User: The target is a DUF4286 family protein from Bacteroidales.

Target sequence: MAEKLVLNTSFHVDKSVEQEFLRWLGEDFLAGLKADGCPFEVEAVSRLLMTVEEGLASYAVRVAAPSLNLDEAVARWETYLSGERLGAMQQHLGNRMLFFTTPMEDIEL

Starting nanobody, numbered sequentially: QVQLVESGGGLVQVGGSLRLSCVVSGSVSYVPNLGWYRQAPGKRREMVADIMRAGGAIYAGSVKGRFTISRDNAKKTSYLQMNNVKPEDTGVYYCRLTNPLVYWGQGTQVTVSS

Predicted structure:
């Protein structure tokens, strides 16, 4: 039984900047990961259909980790999250964007 | 019960330095991002810095190059080193944890005097 390590990065964004965020997410951030040869495979980009906090829209980017242990996978993934692309968007949006990564394992039932 | 406790605030002269600490306690097994926010009188709470689990950091443009965020995962603690402080850095500094619930500390006052 091989457990599949997945990293889920949640983004909570102010609805006033939701469309700008989505354009950046697809055209800049995710496209940049592919162009950079990022070893994490993007498996899904999902909109949360529940309201986590009034005025916010929430999105999840699910990536499959390469063959790494948890600590190494998180550290490697975070180099992409701390890069220029996300850093510039965070500076631009300020408090209107926050994110965090939750590690998970896909299990077989 | 998850609690965030800030410490290290106080009075500091323009151009001086101050170090803030935030300790996460309670039933939290995994601490992802730890953020520092501030609120000046009459202004909105704004992000100052955020540090990810493995140490990757993001800064507000107004503090970049002057402030450094760090963390000690064994102690569940985040630190904010404030150098070359300016009057606009005055405010109440809050620590934030999201996992996935959002937790805030009670804040620590930083006052920059001339």
């Amino acid at each position: 039984m091989a457990e599949k390590l997945v990293l889920n990065t949640s983004f909570h964004v102010d609805k006033s900047v939701e469309q700008e965020f989505l354009r950046w997410l697809g055209e800049d951030f995710l496209a940049g990961l592919k162009a950079d040869g990022c070893p994490f495979e993007v498996e899904a980009v999902s909109r949360l259909l529940m309201t986590v906090e009034e005025g916010l829209a929430s999105y999840a980017v699910r990536v499959a980790a390469p063959s790494l242990n948890l600590d190494e996978a998180v550290a490697r993934w975070e180099t992409y999250l701390s890069g220029e692309r996300l850093g510039a968007m965070q500076q631009h949006l300020g408090n209107r964007m926050l994110f965090f990564t939750t590690p998970m394992e896909d299990i077989e039932l | 019960q998850v609690q965030l406790v800030e410490s290290g605030g106080g009075l500091v002269q323009v151009g001086g330095s101050l170090r803030l600490s935030c300790v996460v306690s309670g039933s939290v097994s995994y601490v992802p991002n730890l953020g520092w926010y501030r609120q000046a009188p009459g202004k909105r709470r704004e992000m100052v810095a955020d540090i990810m689990r493995a140490g990757g950091a993001i800064y507000a443009g107004s503090v970049k190059g002057r402030f450094t965020i760090s963390r000690d995962n064994a102690k569940k603690t985040s630190y904010l080193q404030m150098n070359n402080v300016k009057p606009e850095d005055t405010g109440v500094y809050y620590c934030r944890l999201t996992n996935p619930l959002v937790y805030w500390g009670q804040g620590t006052q930083v006052t920059v005097s001339s």

Model: All structures and effects on binding discussed here come from computation, not measurement.

User: The first candidate is p.Ala57Thr in the nanobody's CDR2, where alanine just grazes the target's Ser82. What happens?

Model: Computed binding holds level, so the starting sequence remains the working design. Threonine also only grazes Ser82, and probably sits too far out to matter, although neighboring Gly56 gains a backbone hydrogen bond to the target's Glu78.

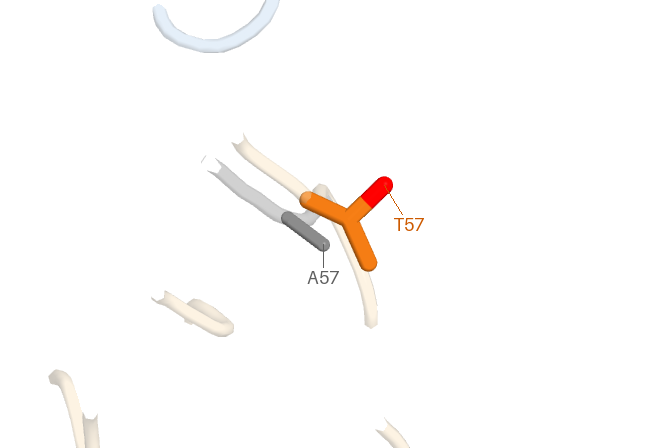
The p.Ala57Thr site, old side chain gray and new one orange, with no target residue (blue in these close-ups) near enough to draw. Here and below, any dashes link polar atoms that lie close in one sampled model; the text goes by what most predictions agree on, which may be fewer bonds.

User: What about p.Val102Thr in CDR3? The valine has no lasting contact with the target.

Model: Computed binding goes up, and the replacement joins the working design. Thr102 hydrogen-bonds through its side chain and backbone to Glu53, in a target loop. Threonine keeps valine's shape while offering the carboxylate a hydroxyl, which likely explains the gain. Backbone hydrogen bonds also appear from the binder's Gly55 and Gly56 to the target's Glu78, and from Pro100 to the target's His12.

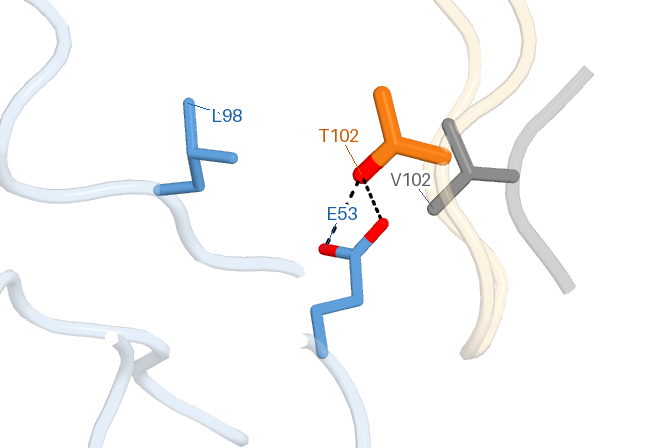
The replacement p.Val102Thr with target residues Glu53 and Leu98.

User: Ile58 in CDR2 rests against the target's Gln90 and Phe99. How does p.Ile58Tyr fare?

Model: There is no real change in computed binding, and Ile58 stays. Tyrosine keeps those contacts, adds the target's Gly87 and hydrogen-bonds to the backbone of Leu81. However, the binder's Gly55, Gly56 and Pro100 lose their backbone bonds, so gains and losses may cancel.

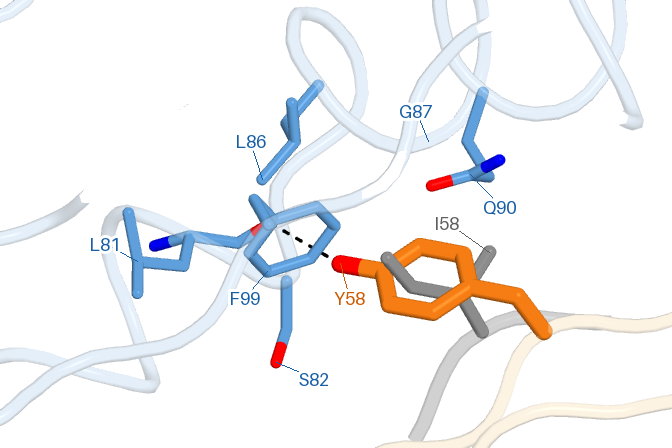
The replacement p.Ile58Tyr among target residues Leu81, Ser82, Leu86, Gly87, Gln90 and Phe99.

User: Next is p.Pro100Met in CDR3, where the proline's backbone bonds to the target's His12.

Model: Computed binding goes down, so proline is retained. Methionine lies against the target's Phe100, but the His12 bond disappears, as does the backbone bond from the binder's Thr102 to Glu53. Proline's rigid ring may hold the loop in a shape that suits these bonds.

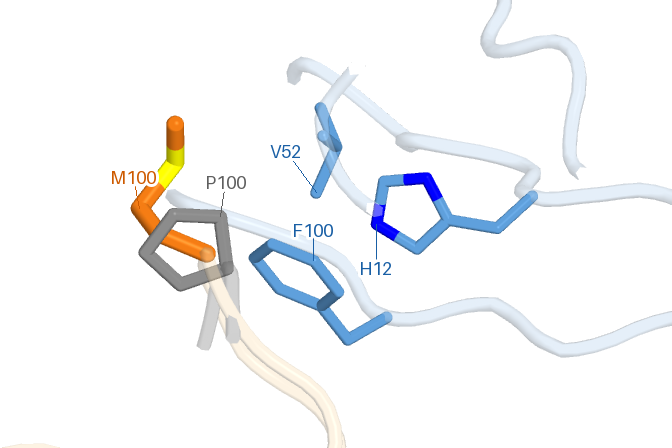
The replacement p.Pro100Met with target residues His12, Val52 and Phe100.

User: And p.Thr102Asn, at the residue that hydrogen-bonds to the target's Glu53?

Model: Computed binding goes down sharply, and Thr102 stays. No reliable docked arrangement emerges, so there are no new contacts to interpret. Asparagine can donate hydrogen bonds too, but perhaps its reach and shape are unsuitable here.

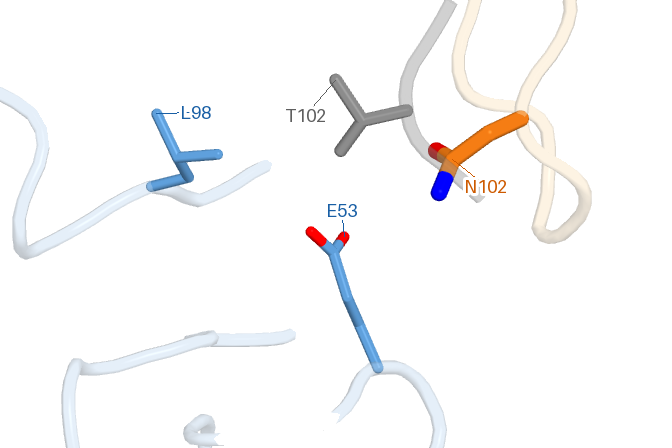
The replacement p.Thr102Asn with target residues Glu53 and Leu98.

User: Gly56 in CDR2 meets the target's Glu78 with a backbone hydrogen bond. What does p.Gly56Ala do?

Model: Up goes computed binding, and the working design now carries Ala56 along with Thr102. Alanine preserves the bond and also nestles against Glu78, on a target helix. Its methyl group probably adds packing while making the turn less floppy.

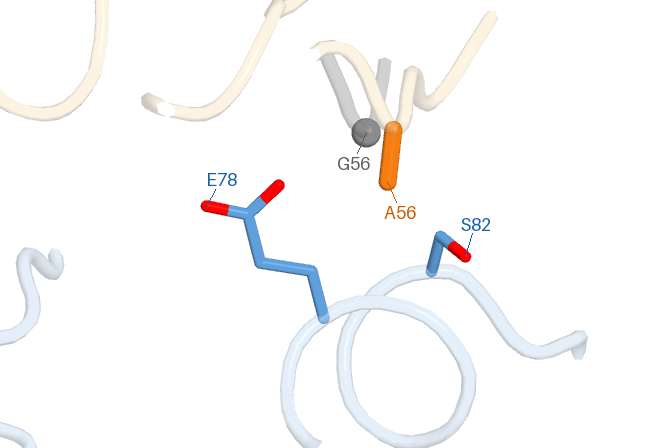
The replacement p.Gly56Ala with target residues Glu78 and Ser82.

User: In this working design, Thr102 bonds to the target's Glu53 and leans on Leu98. What about p.Thr102Val?

Model: With valine back, computed binding goes down, so threonine is kept. Valine still touches Leu98, but the hydrogen bonds to Glu53 are gone. Since the side chains are nearly the same shape, this points to the hydroxyl as threonine's advantage.

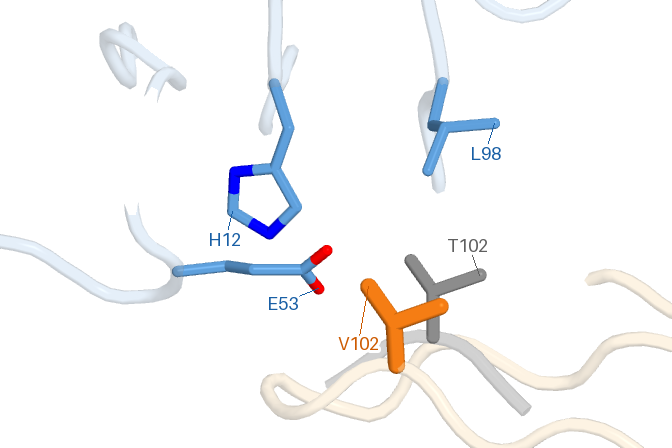
The replacement p.Thr102Val with target residues His12, Glu53 and Leu98.

User: Now p.Ala54Ile/p.Leu101Ile. Ala54 in CDR2 touches the target's Ala75 and bonds through its backbone to Glu78, while Leu101 in CDR3 lies against the target's Val52 and Glu53.

Model: Computed binding goes down steeply, and neither is adopted. Ile54 keeps its bond and spreads over the target's Val74, Ala75 and Glu78, but neighboring Gly55 loses its bond to Glu78. Ile101 only brushes leucine's former partners. A crowded CDR2 turn or looser CDR3 packing could be responsible, and this candidate cannot separate them.

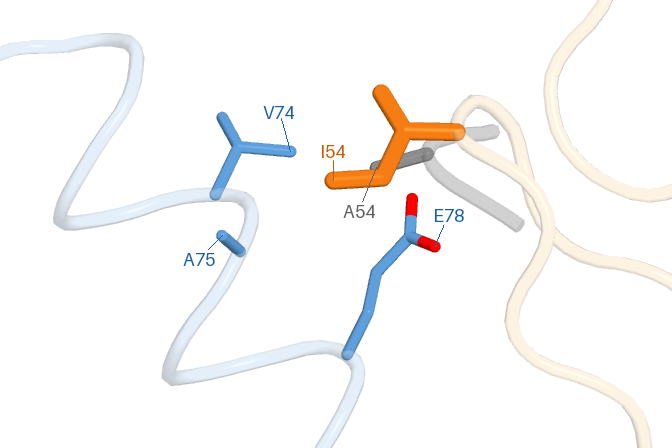
The p.Ala54Ile replacement with target residues Val74, Ala75 and Glu78.

User: Asp50 in CDR2 makes only glancing contact with the target's Phe99. What comes of p.Asp50Ser?

Model: The result is a large drop in computed binding, so Asp50 remains. Serine has no lasting target contact, and the binder's Ile58 comes away from Ser82 and Gly87. These changes hardly explain so big a loss; aspartate may help organize the nanobody's own binding face.

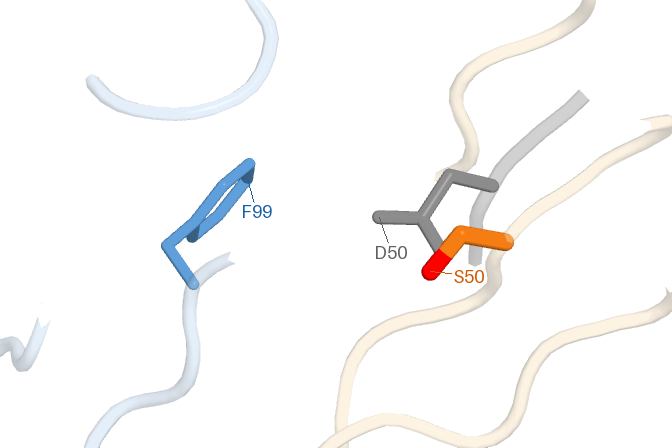
The replacement p.Asp50Ser with target residue Phe99.

User: What about p.Thr102Ser, again at the residue that bonds to the target's Glu53 and touches Leu98?

Model: Computed binding goes down a long way, and threonine keeps its place. Despite its hydroxyl, serine only skims Glu53 and no longer rests on Leu98. With the valine and asparagine results, this suggests that the position needs a hydroxyl on a compact, branched side chain, whose methyl may help aim it.

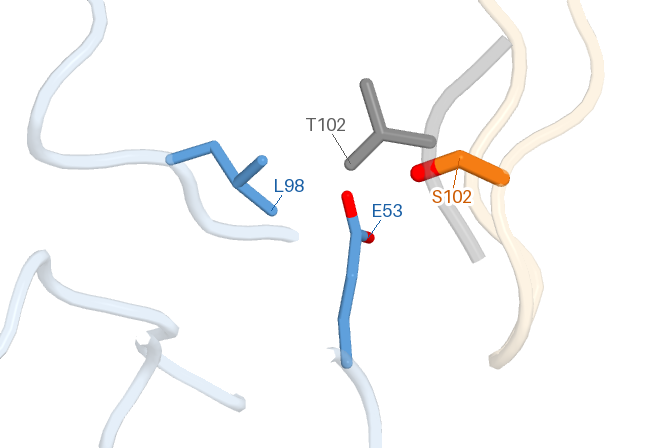
The replacement p.Thr102Ser with target residues Glu53 and Leu98.

User: Next comes p.Ala54Gly. The alanine touches the target's Ala75, and its backbone bonds to Glu78.

Model: That sends computed binding down, so Ala54 stays. Glycine keeps the Glu78 bond but gives up the Ala75 contact, and the binder's Arg53 loses its own backbone bond to Glu78. The methyl group seems both to fill space against the helix and to steady the turn.

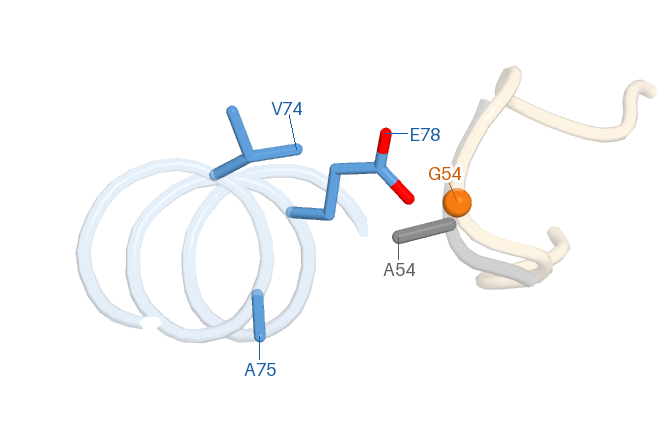
The replacement p.Ala54Gly with target residues Val74, Ala75 and Glu78.

User: How about p.Thr98Trp/p.Thr102His in CDR3? Thr98 sits on the target's Phe100, and Thr102 engages the target's Glu53 and Leu98.

Model: Computed binding goes down heavily, and both threonines remain. Trp98 covers the target's His12, Val52, Leu98 and Phe100. His102 hydrogen-bonds to Glu53, but without threonine's backbone bond or Leu98 contact. The bulky rings may displace the loop despite touching more surface, though neither can be blamed individually.

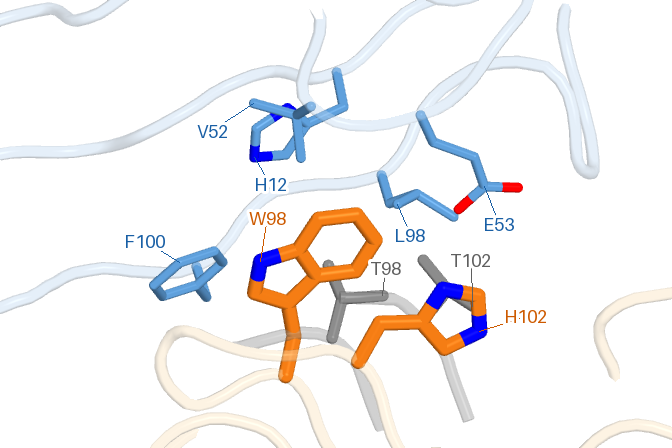
The replacements p.Thr98Trp/p.Thr102His with target residues His12, Val52, Glu53, Leu98 and Phe100.

User: Tyr59, at the end of CDR2, scarcely reaches the target's Gln91. What happens with p.Tyr59Lys?

Model: Computed binding is essentially unchanged, and the working design keeps tyrosine. Lysine finds no stable partner on the target, so this position probably contributes little to the interface.

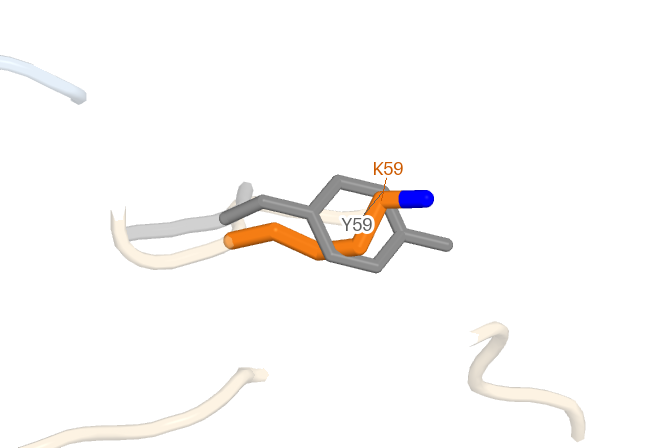
The p.Tyr59Lys site, with no target residue near enough to draw.

User: Met52 in CDR2 lies among the target's Glu78, Leu81, Ser82 and Phe99. What about p.Met52Asp?

Model: Down goes computed binding, by a wide margin, so methionine stays. The nanobody docks differently, and Asp52 has no persistent target contact. A short, charged side chain is probably a poor substitute in this partly greasy site between helix and strand, especially beside the negative Glu78.

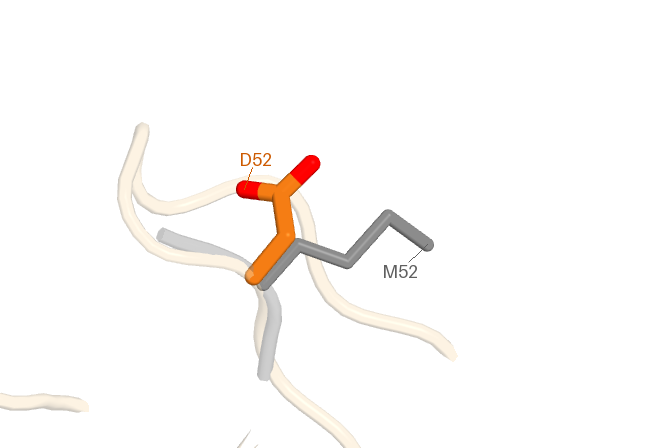
The p.Met52Asp site with the old binder overlaid on the new pose and no target residue near enough to draw.

User: And p.Asn33Asp in CDR1, where asparagine lightly touches the target's Phe99 and Phe100?

Model: Computed binding goes down, leaving Asn33 in place. Aspartate brushes the same residues and the target's Thr101, while the binder's Ala54 and Ile58 lose packing. A charge beside these aromatic residues may be unfavorable, but such faint contacts do not settle the cause.

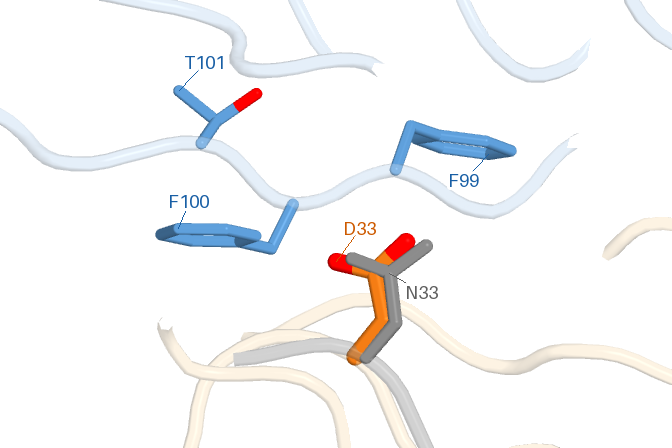
The replacement p.Asn33Asp with target residues Phe99, Phe100 and Thr101.

User: Consider p.Ala57Thr/p.Pro100Val. Ala57 grazes the target's Ser82, while Pro100 bonds to the target's His12 and rests on Val52.

Model: For this pair, computed binding goes down sharply, and neither is carried forward. Thr57 still only grazes Ser82. Val100 loses the His12 bond and merely skims the target, and the binder's Thr102 loses its backbone bond to Glu53. Valine is the likelier cause, since p.Ala57Thr alone was neutral, although that was in the starting design.

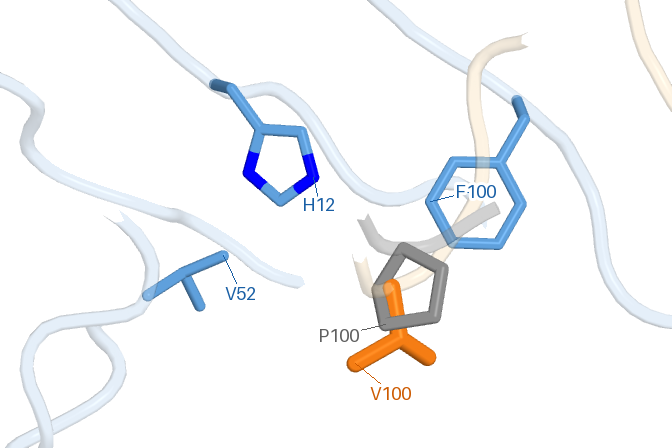
The p.Pro100Val replacement with target residues His12, Val52 and Phe100.

User: What about p.Arg53Tyr/p.Ala57Thr in CDR2? Arg53 bonds through its backbone to the target's Glu78, and Ala57 grazes Ser82.

Model: Computed binding goes up, and both enter the working design. Tyr53 and Thr57 make the same contacts as their predecessors. Elsewhere, the binder's Tyr30 hydrogen-bonds to the backbone of the target's Thr101, Asp50 bonds to the target's Gln90, and Asn99 settles against the target's Phe100. The nanobody may be seated slightly differently, but the local contacts do not explain the gain, and tyrosine is never tested alone.

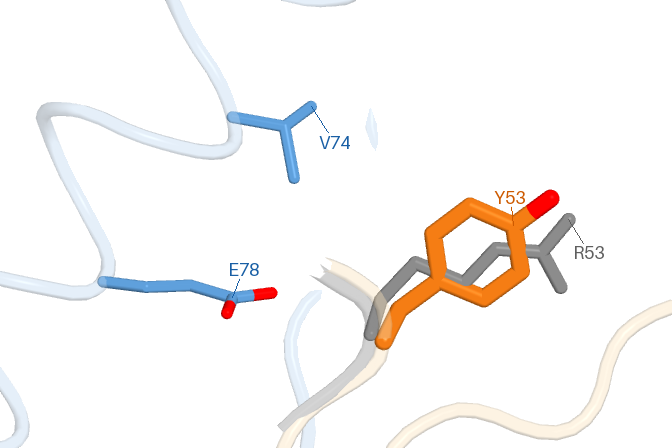
The p.Arg53Tyr replacement with target residues Val74 and Glu78.

User: Thr98 in CDR3 sits against the target's Phe100. How does p.Thr98Val do?

Model: Here computed binding goes down, so Thr98 is kept. Valine touches the target's Leu98 as well as Phe100, but the binder's Asn99 lifts off Phe100. Threonine's hydroxyl may support the loop's shape in a way that extra nonpolar contact cannot replace.

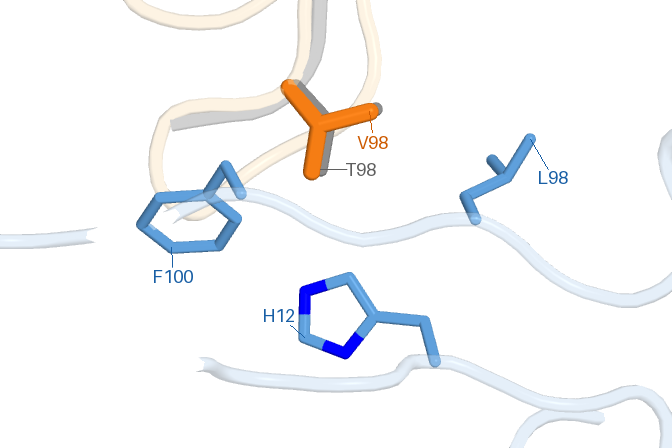
The replacement p.Thr98Val with target residues His12, Leu98 and Phe100.

User: And p.Pro100Phe, at the proline whose backbone bonds to the target's His12?

Model: Computed binding goes down markedly, and proline stays. The new ring packs against the target's Phe100, and a backbone bond to His12 now comes from the binder's Asn99 instead. Like methionine and valine, phenylalanine loses this position's own His12 bond, which suggests that proline's control of the backbone matters more than added hydrophobic surface.

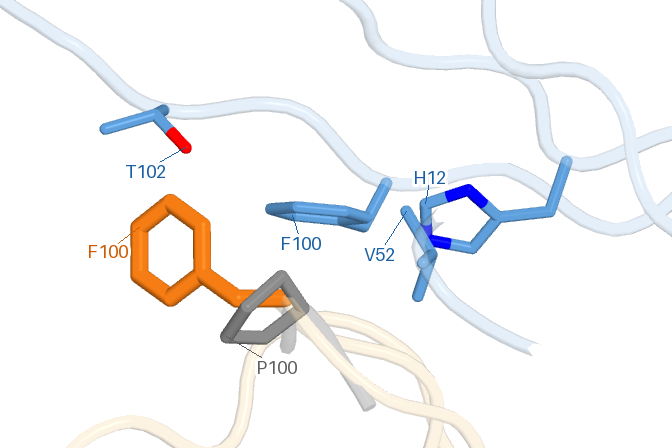
The replacement p.Pro100Phe with target residues His12, Val52, Phe100 and Thr102.

User: Which design ranks highest overall?

Model: It is the working design with p.Arg53Tyr/p.Gly56Ala/p.Ala57Thr/p.Val102Thr. Its computed binding is far above the starting nanobody's, and its interface is predicted with confidence.

Final sequence: QVQLVESGGGLVQVGGSLRLSCVVSGSVSYVPNLGWYRQAPGKRREMVADIMYAGATIYAGSVKGRFTISRDNAKKTSYLQMNNVKPEDTGVYYCRLTNPLTYWGQGTQVTVSS

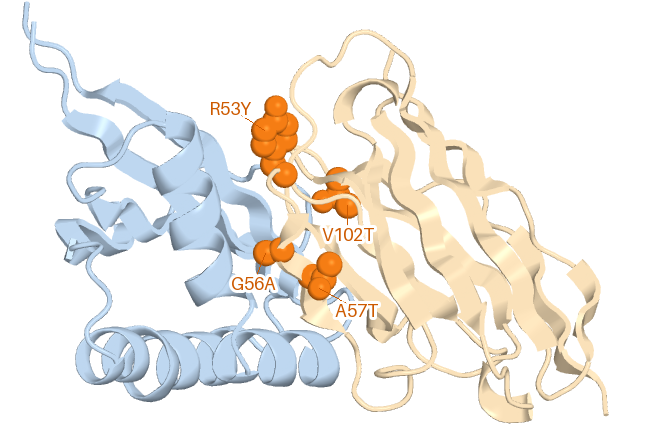
The whole final complex, target pale blue and binder pale orange, with side chains that differ from the start as orange spheres.

User: What does this target want from a binder?

Model: The predictions favor a binder that grips the helix around the target's Glu78 with CDR2, while CDR3 spans the target's strand residues His12, Leu98 and Phe100 and reaches its Glu53 loop.

In CDR2, the backbone of binder residues 53 to 56 hydrogen-bonds to Glu78, with alanine preferred over glycine at 54 and 56 for close packing. Met52 supplies a long, nonpolar side chain between the helix and the target's Phe99, and Asp50, which bonds to the target's Gln90 in the final model, is worth keeping. Tyr53 and Thr57 are favored as a pair, while 58 tolerates tyrosine and 59 lysine.

In CDR3, the predictions favor threonine at 102, with a hydroxyl for the target's Glu53 and a branch against Leu98. They also favor rigid proline at 100 and threonine at 98. Leu101 covers the target's Val52, though it is never varied alone.

The changes to avoid are aspartate at binder positions 33 and 52, serine at 50, loss of Pro100, and even close relatives of threonine at 98 and 102. Added bulk also deserves caution, because larger side chains here often touch more of the target without raising computed binding.